Designing an antibody against a Paenibacillus BMC domain-containing protein

The starting design is an antibody Fv that sits across a helix, a loop and neighboring strands of its target, a BMC domain-containing protein from Paenibacillus. Every structure and outcome here is computed, and none comes from measurement. Residues are numbered sequentially along each chain.

Target: MSSKQEALGMIETWGIPALIAAADAATKAADVRVMTYEMVDAGIVTLYLVGDVSSVQAAVDAGRSAAERVGKLLHTHVIARPDSQLRARLLGDSD

Starting design: VH: QITLKESGPTLVKPTQTLTLTCTVSGFSLTNYEVHWIRQPPGKALEWLGVIYPGDYAAYNAAFMSRLTITKDNSKNQVVLTMNNMDPVDTATYYCARSNFFSPLFRYWGQGTLVTVSS VL: DIQMTQSPSSLSASVGDRVTITCKASQDIRRRLAWYQQKPGKAPKLLIYDASSRFTGVPDRFSGSGYGTDFTFTISSLQPEDIATYFCQQYFDTPRTFGQGTKLEIK

Folding the sequences together gives this model.
């Protein structure tokens, strides 16, 4: 389980364009990767990022700023040690 | 099982418009982005563009003036349209699915060779 | 655009040899680099992502390393079925760009 220690970052926006801006800024600002994103009714979308805690925090901060410049940011959150069931649920299409 | 398959003409004359269809199975286009990538014979792969679940498309600047990517979620089809084809556009064209905003191309179609000649 | 330059362009080696291929990015891409195997007439197959992470089902003999601009792909003990072209891909910025490939042959 050498890679199990990843933190989870979340950025929620109204609409895809703001989310794309958030993902671009976040992945350029720190060493994180996009795990997935979800779209729910009413056009709300959530981006999920993974990496070490400090990288995820920096990435979420950058993504928040970019999303706010392009559109409407709704929510951000960082979970330092996400529950394994949460990670599995979000991955849907994992190994 | 996740599959992608490219279909369309294999021979196109210069100046004509190419239309290729990628038919997908095992996943929903409302949830996953699909990319188009081509490989000229003996040369490096070239990323052409992507279409996201919300119908937003993004393109490689080198091709965007003549490239359009659209989709029909209910038909599980992604369509590539490339205008003004030239012999240098001869290549194998692939559609591929990536993992969200990390375009690691895990699932590829088999590819279709398109030849552009008189 | 971020240019990806591979070395060597072709390589001939014997079964059991250690094979090393390098990829250089024209700017810092952190670890946003993947390695693919492409056999003749087939679509590429993802082997390594995030510079060093082996994709599911990929044999242990395949490995990757690097960060920033200089990346290395290694086959620790070459097998006959490893004849293919190998190439890197950056996914740090748009457009996604690929190395020109390294054609690997068995002596």
């Amino acid at each position: 389980m050498s890679s199990k220690q990843e933190a989870l970052g979340m950025i929620e926006t109204w609409g895809i364009p703001a989310l794309i801006a958030a993902a671009d800024a976040a992945t350029k600002a720190a060493d994180v990767r996009v795990m997935t994103y979800e779209m729910v009714d009413a056009g709300i979308v959530t981006l999920y990022l993974v990496g070490d805690v400090s990288s995820v925090q920096a990435a979420v901060d950058a993504g928040r700023s970019a999303a706010e410049r392009v559109g409407k940011l709704l929510h951000t959150h960082v979970i330092a040690r996400p529950d394994s069931q949460l990670r599995a649920r979000l991955l849907g299409d994992s190994d | 099982q996740i599959t992608l398959k490219e279909s369309g003409p294999t021979l196109v004359k210069p100046t004509q418009t190419l239309t290729l269809t990628c038919t997908v199975s095992g996943f929903s286009l409302t949830n996953y982005e699909v990319h188009w990538i081509r490989q000229p014979p003996g040369k490096a792969l070239e990323w052409l563009g992507v279409i996201y679940p919300g119908d937003y498309a993004a393109y490689n600047a080198a091709f965007m003036s003549r490239l359009t990517i659209t989709k029909d979620n209910s038909k599980n089809q992604v369509v590539l349209t490339m205008n003004n084809m030239d012999p240098v556009d001869t290549a194998t064209y692939y559609c591929a699915r990536s993992n969200f905003f990390s375009p690691l191309f895990r699932y590829w179609g088999q590819g279709t060779l398109v030849t552009v000649s008189s | 655009d971020i240019q990806m330059t591979q070395s060597p362009s072709s390589l001939s080696a014997s079964v059991g040899d250690r094979v090393t291929i390098t990829c250089k990015a024209s700017q810092d891409i952190r670890r946003r680099l993947a390695w693919y195997q492409q056999k003749p007439g087939k679509a590429p197959k993802l082997l390594i992502y995030d510079a060093s992470s082996r994709f599911t089902g990929v044999p242990d003999r395949f490995s990757g390393s690097g960060y920033g601009t200089d990346f290395t792909f290694t086959i620790s003990s070459l097998q006959p079925e490893d004849i293919a072209t190998y190439f890197c891909q950056q996914y740090f910025d748009t457009p996604r760009t690929f190395g020109q490939g390294t054609k690997l042959e068995i002596k």

The heavy chain supplies mostly aromatic contacts. Heavy Y52 and Y56 rest on target I20, heavy F100 lies against target T36 and Y37, and heavy F101 covers a hydrophobic patch formed by target L19, I20, A23, V34, Y37 and L47. The light chain is more polar: its R30 and R32 hydrogen-bond to the target backbone, while its R31 and D93 form salt bridges with target D31 and K28, respectively.

1. Q: What does heavy R97L/F100I/Y107F with light D50P do? A: It is predicted to destabilize the complex greatly, so the starting design stays. Only heavy F100 has substantial contacts to lose, on target T36 and Y37, and the mutant cannot be placed reliably. Isoleucine may cover that surface poorly, or the other substitutions may distort the loops.

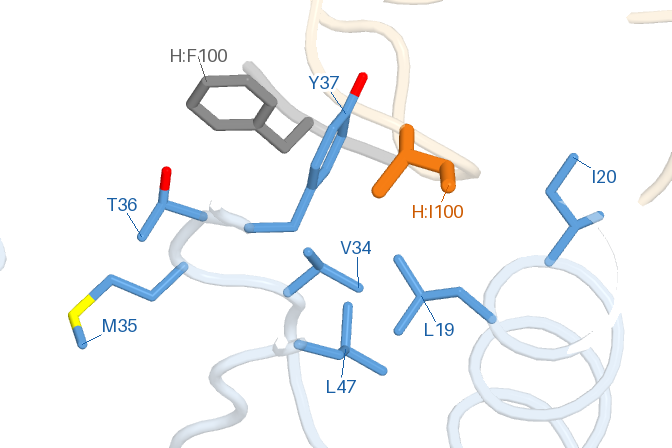
Heavy F100I is shown near target T36 and Y37, with the old side chain gray, the new one orange and target residues blue. Dashes in these pictures mark polar contacts in a single prediction; the text goes by what most predictions agree on, which may be fewer bonds.

2. Q: How does heavy F101Y with light F92Y fare? A: The modelled interface improves, and this becomes the best design so far. In CDR-H3, heavy Y101 covers less of the hydrophobic patch than phenylalanine, but keeps target I20 and A23 and gains a hydrogen bond to target D24. Light Y92 leans on target K28 as its predecessor does. A hydroxyl meeting an acid at the edge of the patch is the likely benefit, although neither substitution is tested alone.

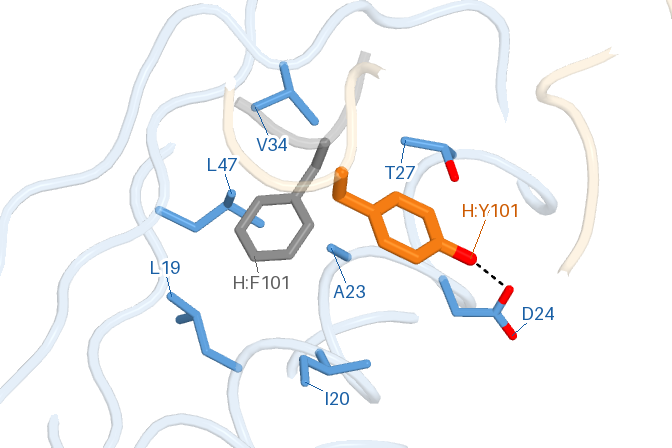
Heavy F101Y is shown beside target I20, A23 and D24.

3. Q: What follows from heavy Y32E with light Y92G? A: The pair is computed to be highly unfavorable and is dropped. Heavy Y32 now only grazes target D93, while light Y92 rests on target K28. No dependable arrangement emerges for the mutant. Plausibly, glutamate is repelled by the target aspartate, and glycine leaves the lysine uncovered.

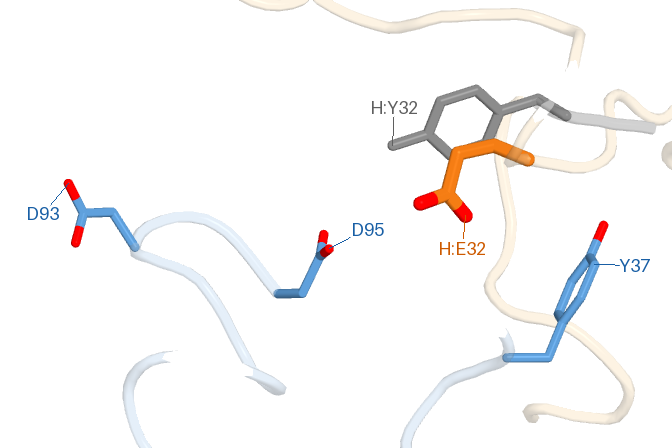
Heavy Y32E appears with target Y37, D93 and D95.

4. Q: What about heavy Y52S/Y56S with light R30G/R31D? A: This mutant is predicted to weaken binding sharply and is set aside. Its position on the target is uncertain, so the old contacts are the only guide. The serines remove the CDR-H2 rings covering target I16 and I20. Light G30 loses the side chain that reaches the backbone of target K28, and light D31 puts an acid where arginine pairs with target D31. Any of these could be costly.

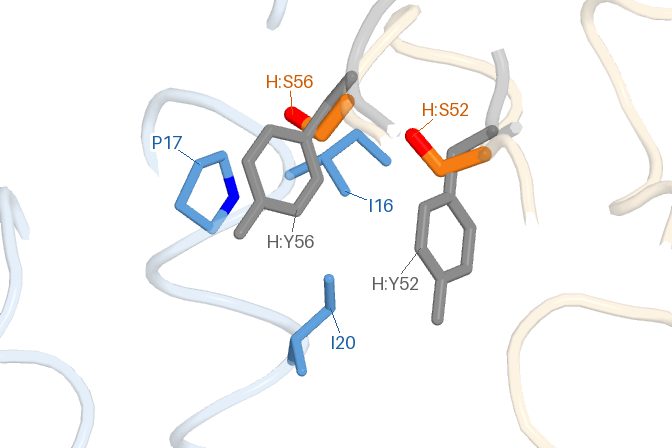
Heavy Y52S/Y56S is laid onto the earlier pose beside target I16, P17 and I20.

5. Q: How does the complex respond to heavy N31S/A57K with light R31F? A: The combination is predicted to be advantageous and is carried forward. Heavy S31 makes a backbone hydrogen bond with target Y37, which asparagine only brushes, while heavy position 57 stays out of contact. Light F31 trades a salt bridge for packing against target D31 and R33, and neighboring light R30 takes over the pairing with target D31. That handover may explain why this arginine can be spared.

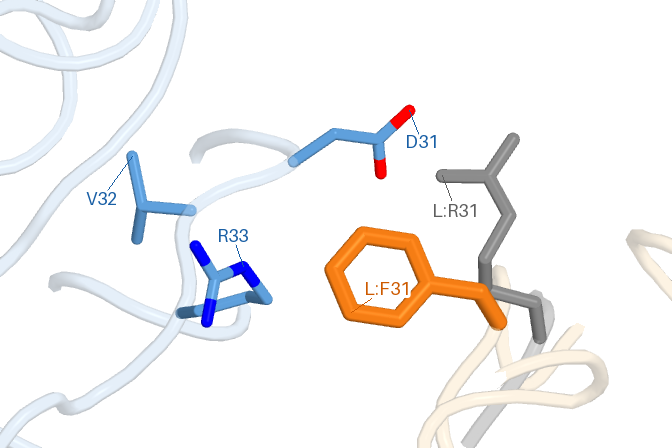
Light R31F is drawn with target D31, V32 and R33.

6. Q: What happens with heavy P53L and light R30F/R32G/Y92Q? A: The modelled interface deteriorates severely, and mutant 5 remains the best design so far. In that design, light R30 and R32 of CDR-L1 hydrogen-bond to the target backbone where the helix runs into the loop, light Y92 covers target K28, and heavy P53 makes only glancing contact. The mutant has no trustworthy placement. Neither phenylalanine nor glycine has a side-chain hydrogen-bond donor, which makes the lost arginines reasonable suspects.

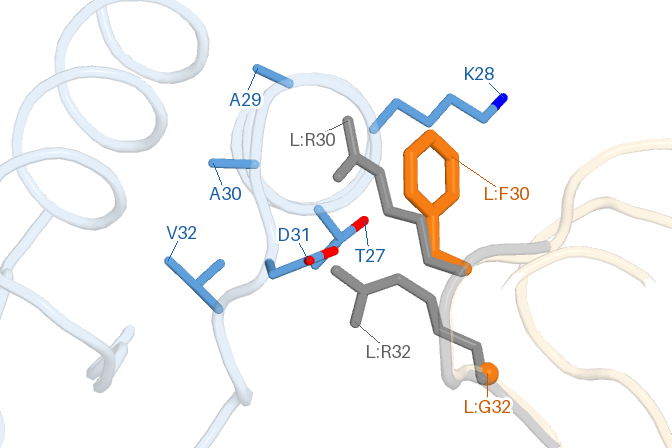
Light R30F/R32G is overlaid on the earlier pose along target T27 through V32.

7. Q: What is the effect of heavy E33D/Y56R/F100L/Y107F? A: It is predicted to be very damaging and is not kept. By now heavy F100 occupies the hydrophobic patch, against target I16, L19, I20, Y37 and L47, and heavy Y56 covers target P17 and I20. Heavy E33 and Y107 have little or no contact. The mutant's geometry is unresolved, but leucine and arginine may be poor replacements for broad rings on this nonpolar surface.

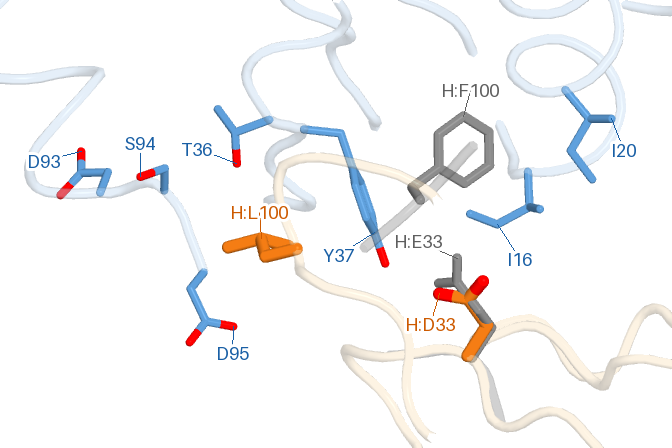
Heavy E33D/F100L is set on the earlier pose near target I16, I20 and Y37.

8. Q: Where does heavy Y52L/Y101A with light Y92D lead? A: It is predicted to destabilize the complex markedly, so mutant 5 stands. Alanine cannot reproduce the hydrogen bond from heavy Y101 to target D24, and the other substitutions remove rings from target I16, I20 and K28. With no reliable model of the new contacts, these losses are only likely causes.

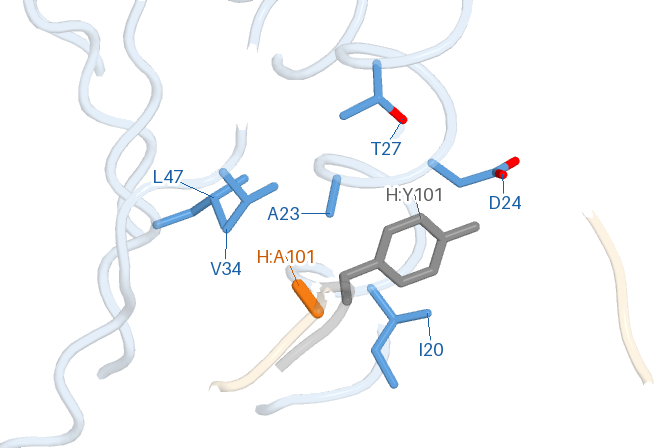
Heavy Y101A is shown facing target A23, D24 and T27.

9. Q: What comes of heavy A58I/S102V/L104I/R106K? A: The set is computed to be favorable and becomes the best design so far. Heavy V102 settles against target V34, where serine has no lasting contact, and heavy I58 just reaches target I20. Heavy position 104 stays clear of the target, and heavy K106 gives up arginine's salt bridge to target D95. The added nonpolar contact may outweigh that loss.

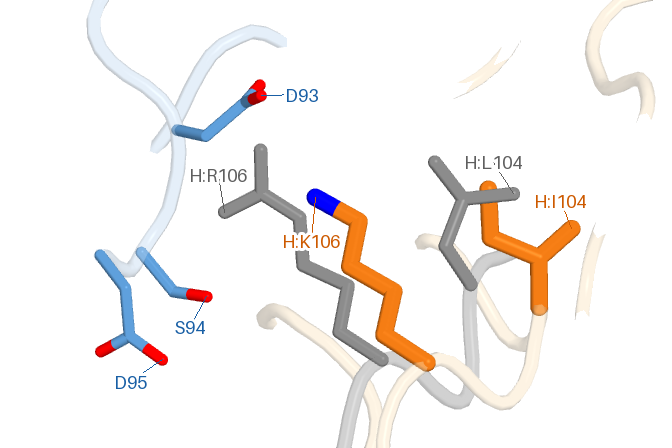
Heavy L104I/R106K appears with target D93, S94 and D95.

10. Q: How does heavy Y56G/K106T fare? A: It is predicted to weaken binding greatly and is discarded. Heavy K106 has no persistent contact, whereas heavy Y56 spans target I16, P17 and I20. Losing that ring is the likelier cause, though the mutant cannot be positioned with confidence and threonine could also affect CDR-H3.

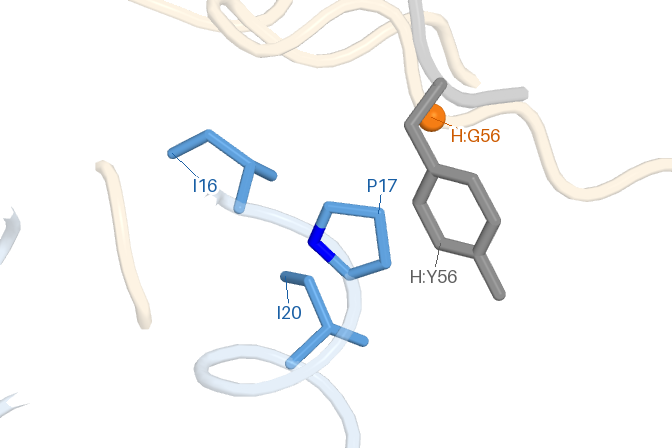
Heavy Y56G is superimposed on the earlier pose by target I16, P17 and I20.

11. Q: What does heavy N99E/Y101L with light F31H/Y92W do? A: The modelled interface deteriorates sharply, leaving mutant 9 in place. Heavy E99 loses the hydrogen bond to target S94, and heavy L101 touches target L19 and I20 but cannot bond to target D24. Nearby, heavy Y56 slips off target I16, and heavy F100 off target I20 and L47. Light H31 only skims target D31 and R33, while light W92 still covers target K28. The harm appears to spread beyond the substituted positions.

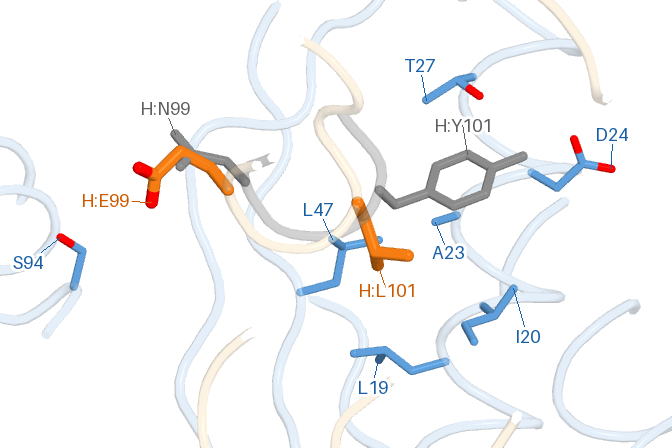
Heavy N99E/Y101L is drawn with target L19, I20, D24 and S94.

12. Q: What about heavy Y56K/R97Y/Y107R? A: This mutant is computed to be strongly unfavorable and is dropped. It finds no convincing placement. Lysine puts a flexible, charged chain where heavy Y56 covers nonpolar target I16, P17 and I20, probably a poor match. Heavy R97 and Y107 have little or no target contact, but replacing them could reshape the base of CDR-H3.

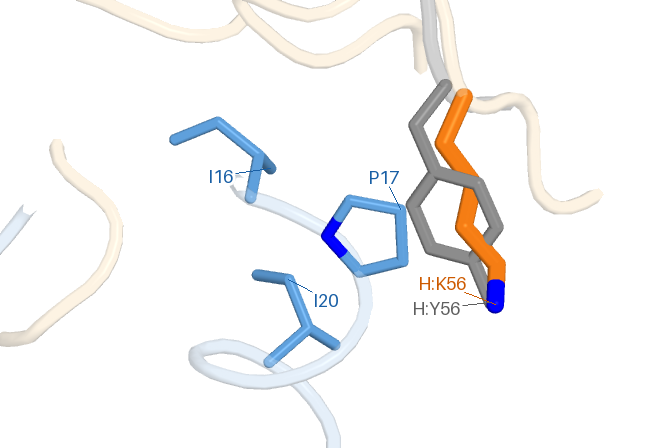
Heavy Y56K is laid onto the earlier pose next to target I16, P17 and I20.

13. Q: What follows from light R32N/D50N/D93K? A: It is predicted to be severely damaging, and mutant 9 is retained. Light R32 bonds to the backbone of target T27, A30 and V32, which the shorter asparagine probably cannot reach, while light D50 only grazes target R33. Light D93 lies near the like-charged target D24, but reversing its charge sacrifices the salt bridge to target K28. The new contacts are too uncertain to test either explanation.

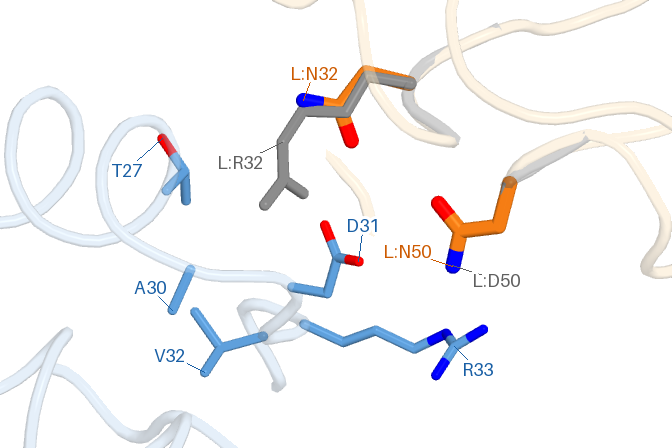
Light R32N/D50N is overlaid on the earlier pose near target T27, A30, V32 and R33.

14. Q: How does the complex respond to heavy P53L with light Y92D? A: The pair is predicted to destabilize it greatly and is not adopted. Heavy L53 gains firmer contact with target Y37, but light D92 scarcely meets target K28. Light R30 rearranges its backbone bonds, and light R32 loses its bond to target A30. An opposite charge seems no substitute for a ring lying along the lysine, although removing the proline may also hurt.

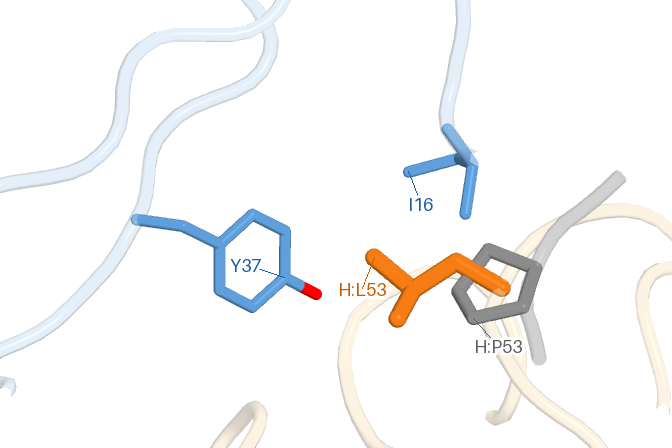
Heavy P53L is shown with target I16 and Y37.

15. Q: What is the effect of heavy Y56G/F100N? A: It is computed to be highly unfavorable, so mutant 9 stays. Heavy Y56 and F100 together cover target I16, P17, L19, I20, Y37 and L47. The mutant has no well-defined position, and glycine and a small polar amide presumably leave much of that surface bare.

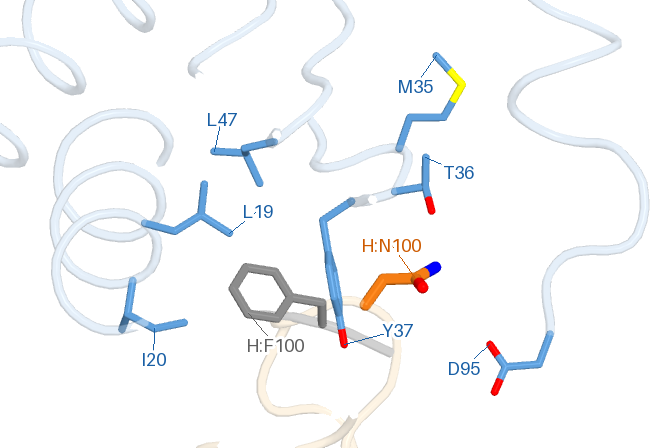
Heavy F100N appears among target L19, I20, Y37 and L47.

16. Q: What happens with light R30K/Y92Q/D93R? A: It is predicted to weaken binding severely and is set aside. The replaced residues all engage target K28, through a backbone hydrogen bond, ring packing and a salt bridge, respectively. No reliable complex emerges, but light R93 may repel that lysine, and light K30 offers less hydrogen-bonding reach than arginine despite keeping the charge.

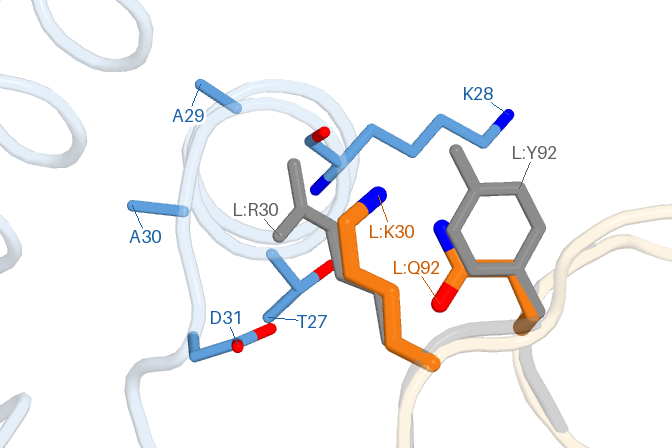
Light R30K/Y92Q is set on the earlier pose along target T27 through D31.

The best design overall is mutant 9, which carries heavy N31S/A57K/A58I/F101Y/S102V/L104I/R106K and light R31F/F92Y. It is computed to be far more favorable than the start, and its interface is modelled with confidence.

Final design: VH: QITLKESGPTLVKPTQTLTLTCTVSGFSLTSYEVHWIRQPPGKALEWLGVIYPGDYKIYNAAFMSRLTITKDNSKNQVVLTMNNMDPVDTATYYCARSNFYVPIFKYWGQGTLVTVSS VL: DIQMTQSPSSLSASVGDRVTITCKASQDIRFRLAWYQQKPGKAPKLLIYDASSRFTGVPDRFSGSGYGTDFTFTISSLQPEDIATYFCQQYYDTPRTFGQGTKLEIK

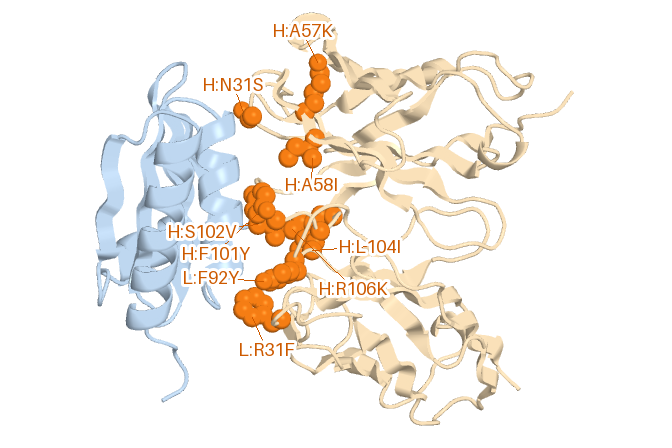
The final complex is shown with the target pale blue, the binder pale orange and side chains that differ from the start as orange spheres.

Because the substitutions come in groups, preferences at single positions remain inferences. The predictions favor aromatic rings at heavy 52, 56 and 100 over the nonpolar surface around target I20. They favor tyrosine at heavy 101 to reach target D24, a small hydrophobic residue at heavy 102 against target V34, and hydrogen bonds from heavy S31 and N99 to target Y37 and S94.

On the light chain, they favor arginines at 30 and 32 to hold the target's loop backbone, phenylalanine between them, and tyrosine at 92 with aspartate at 93 around target K28. They disfavor combinations that replace the central rings with small, aliphatic or charged side chains, strip away the backbone-binding arginines, or put a positive charge at light 93.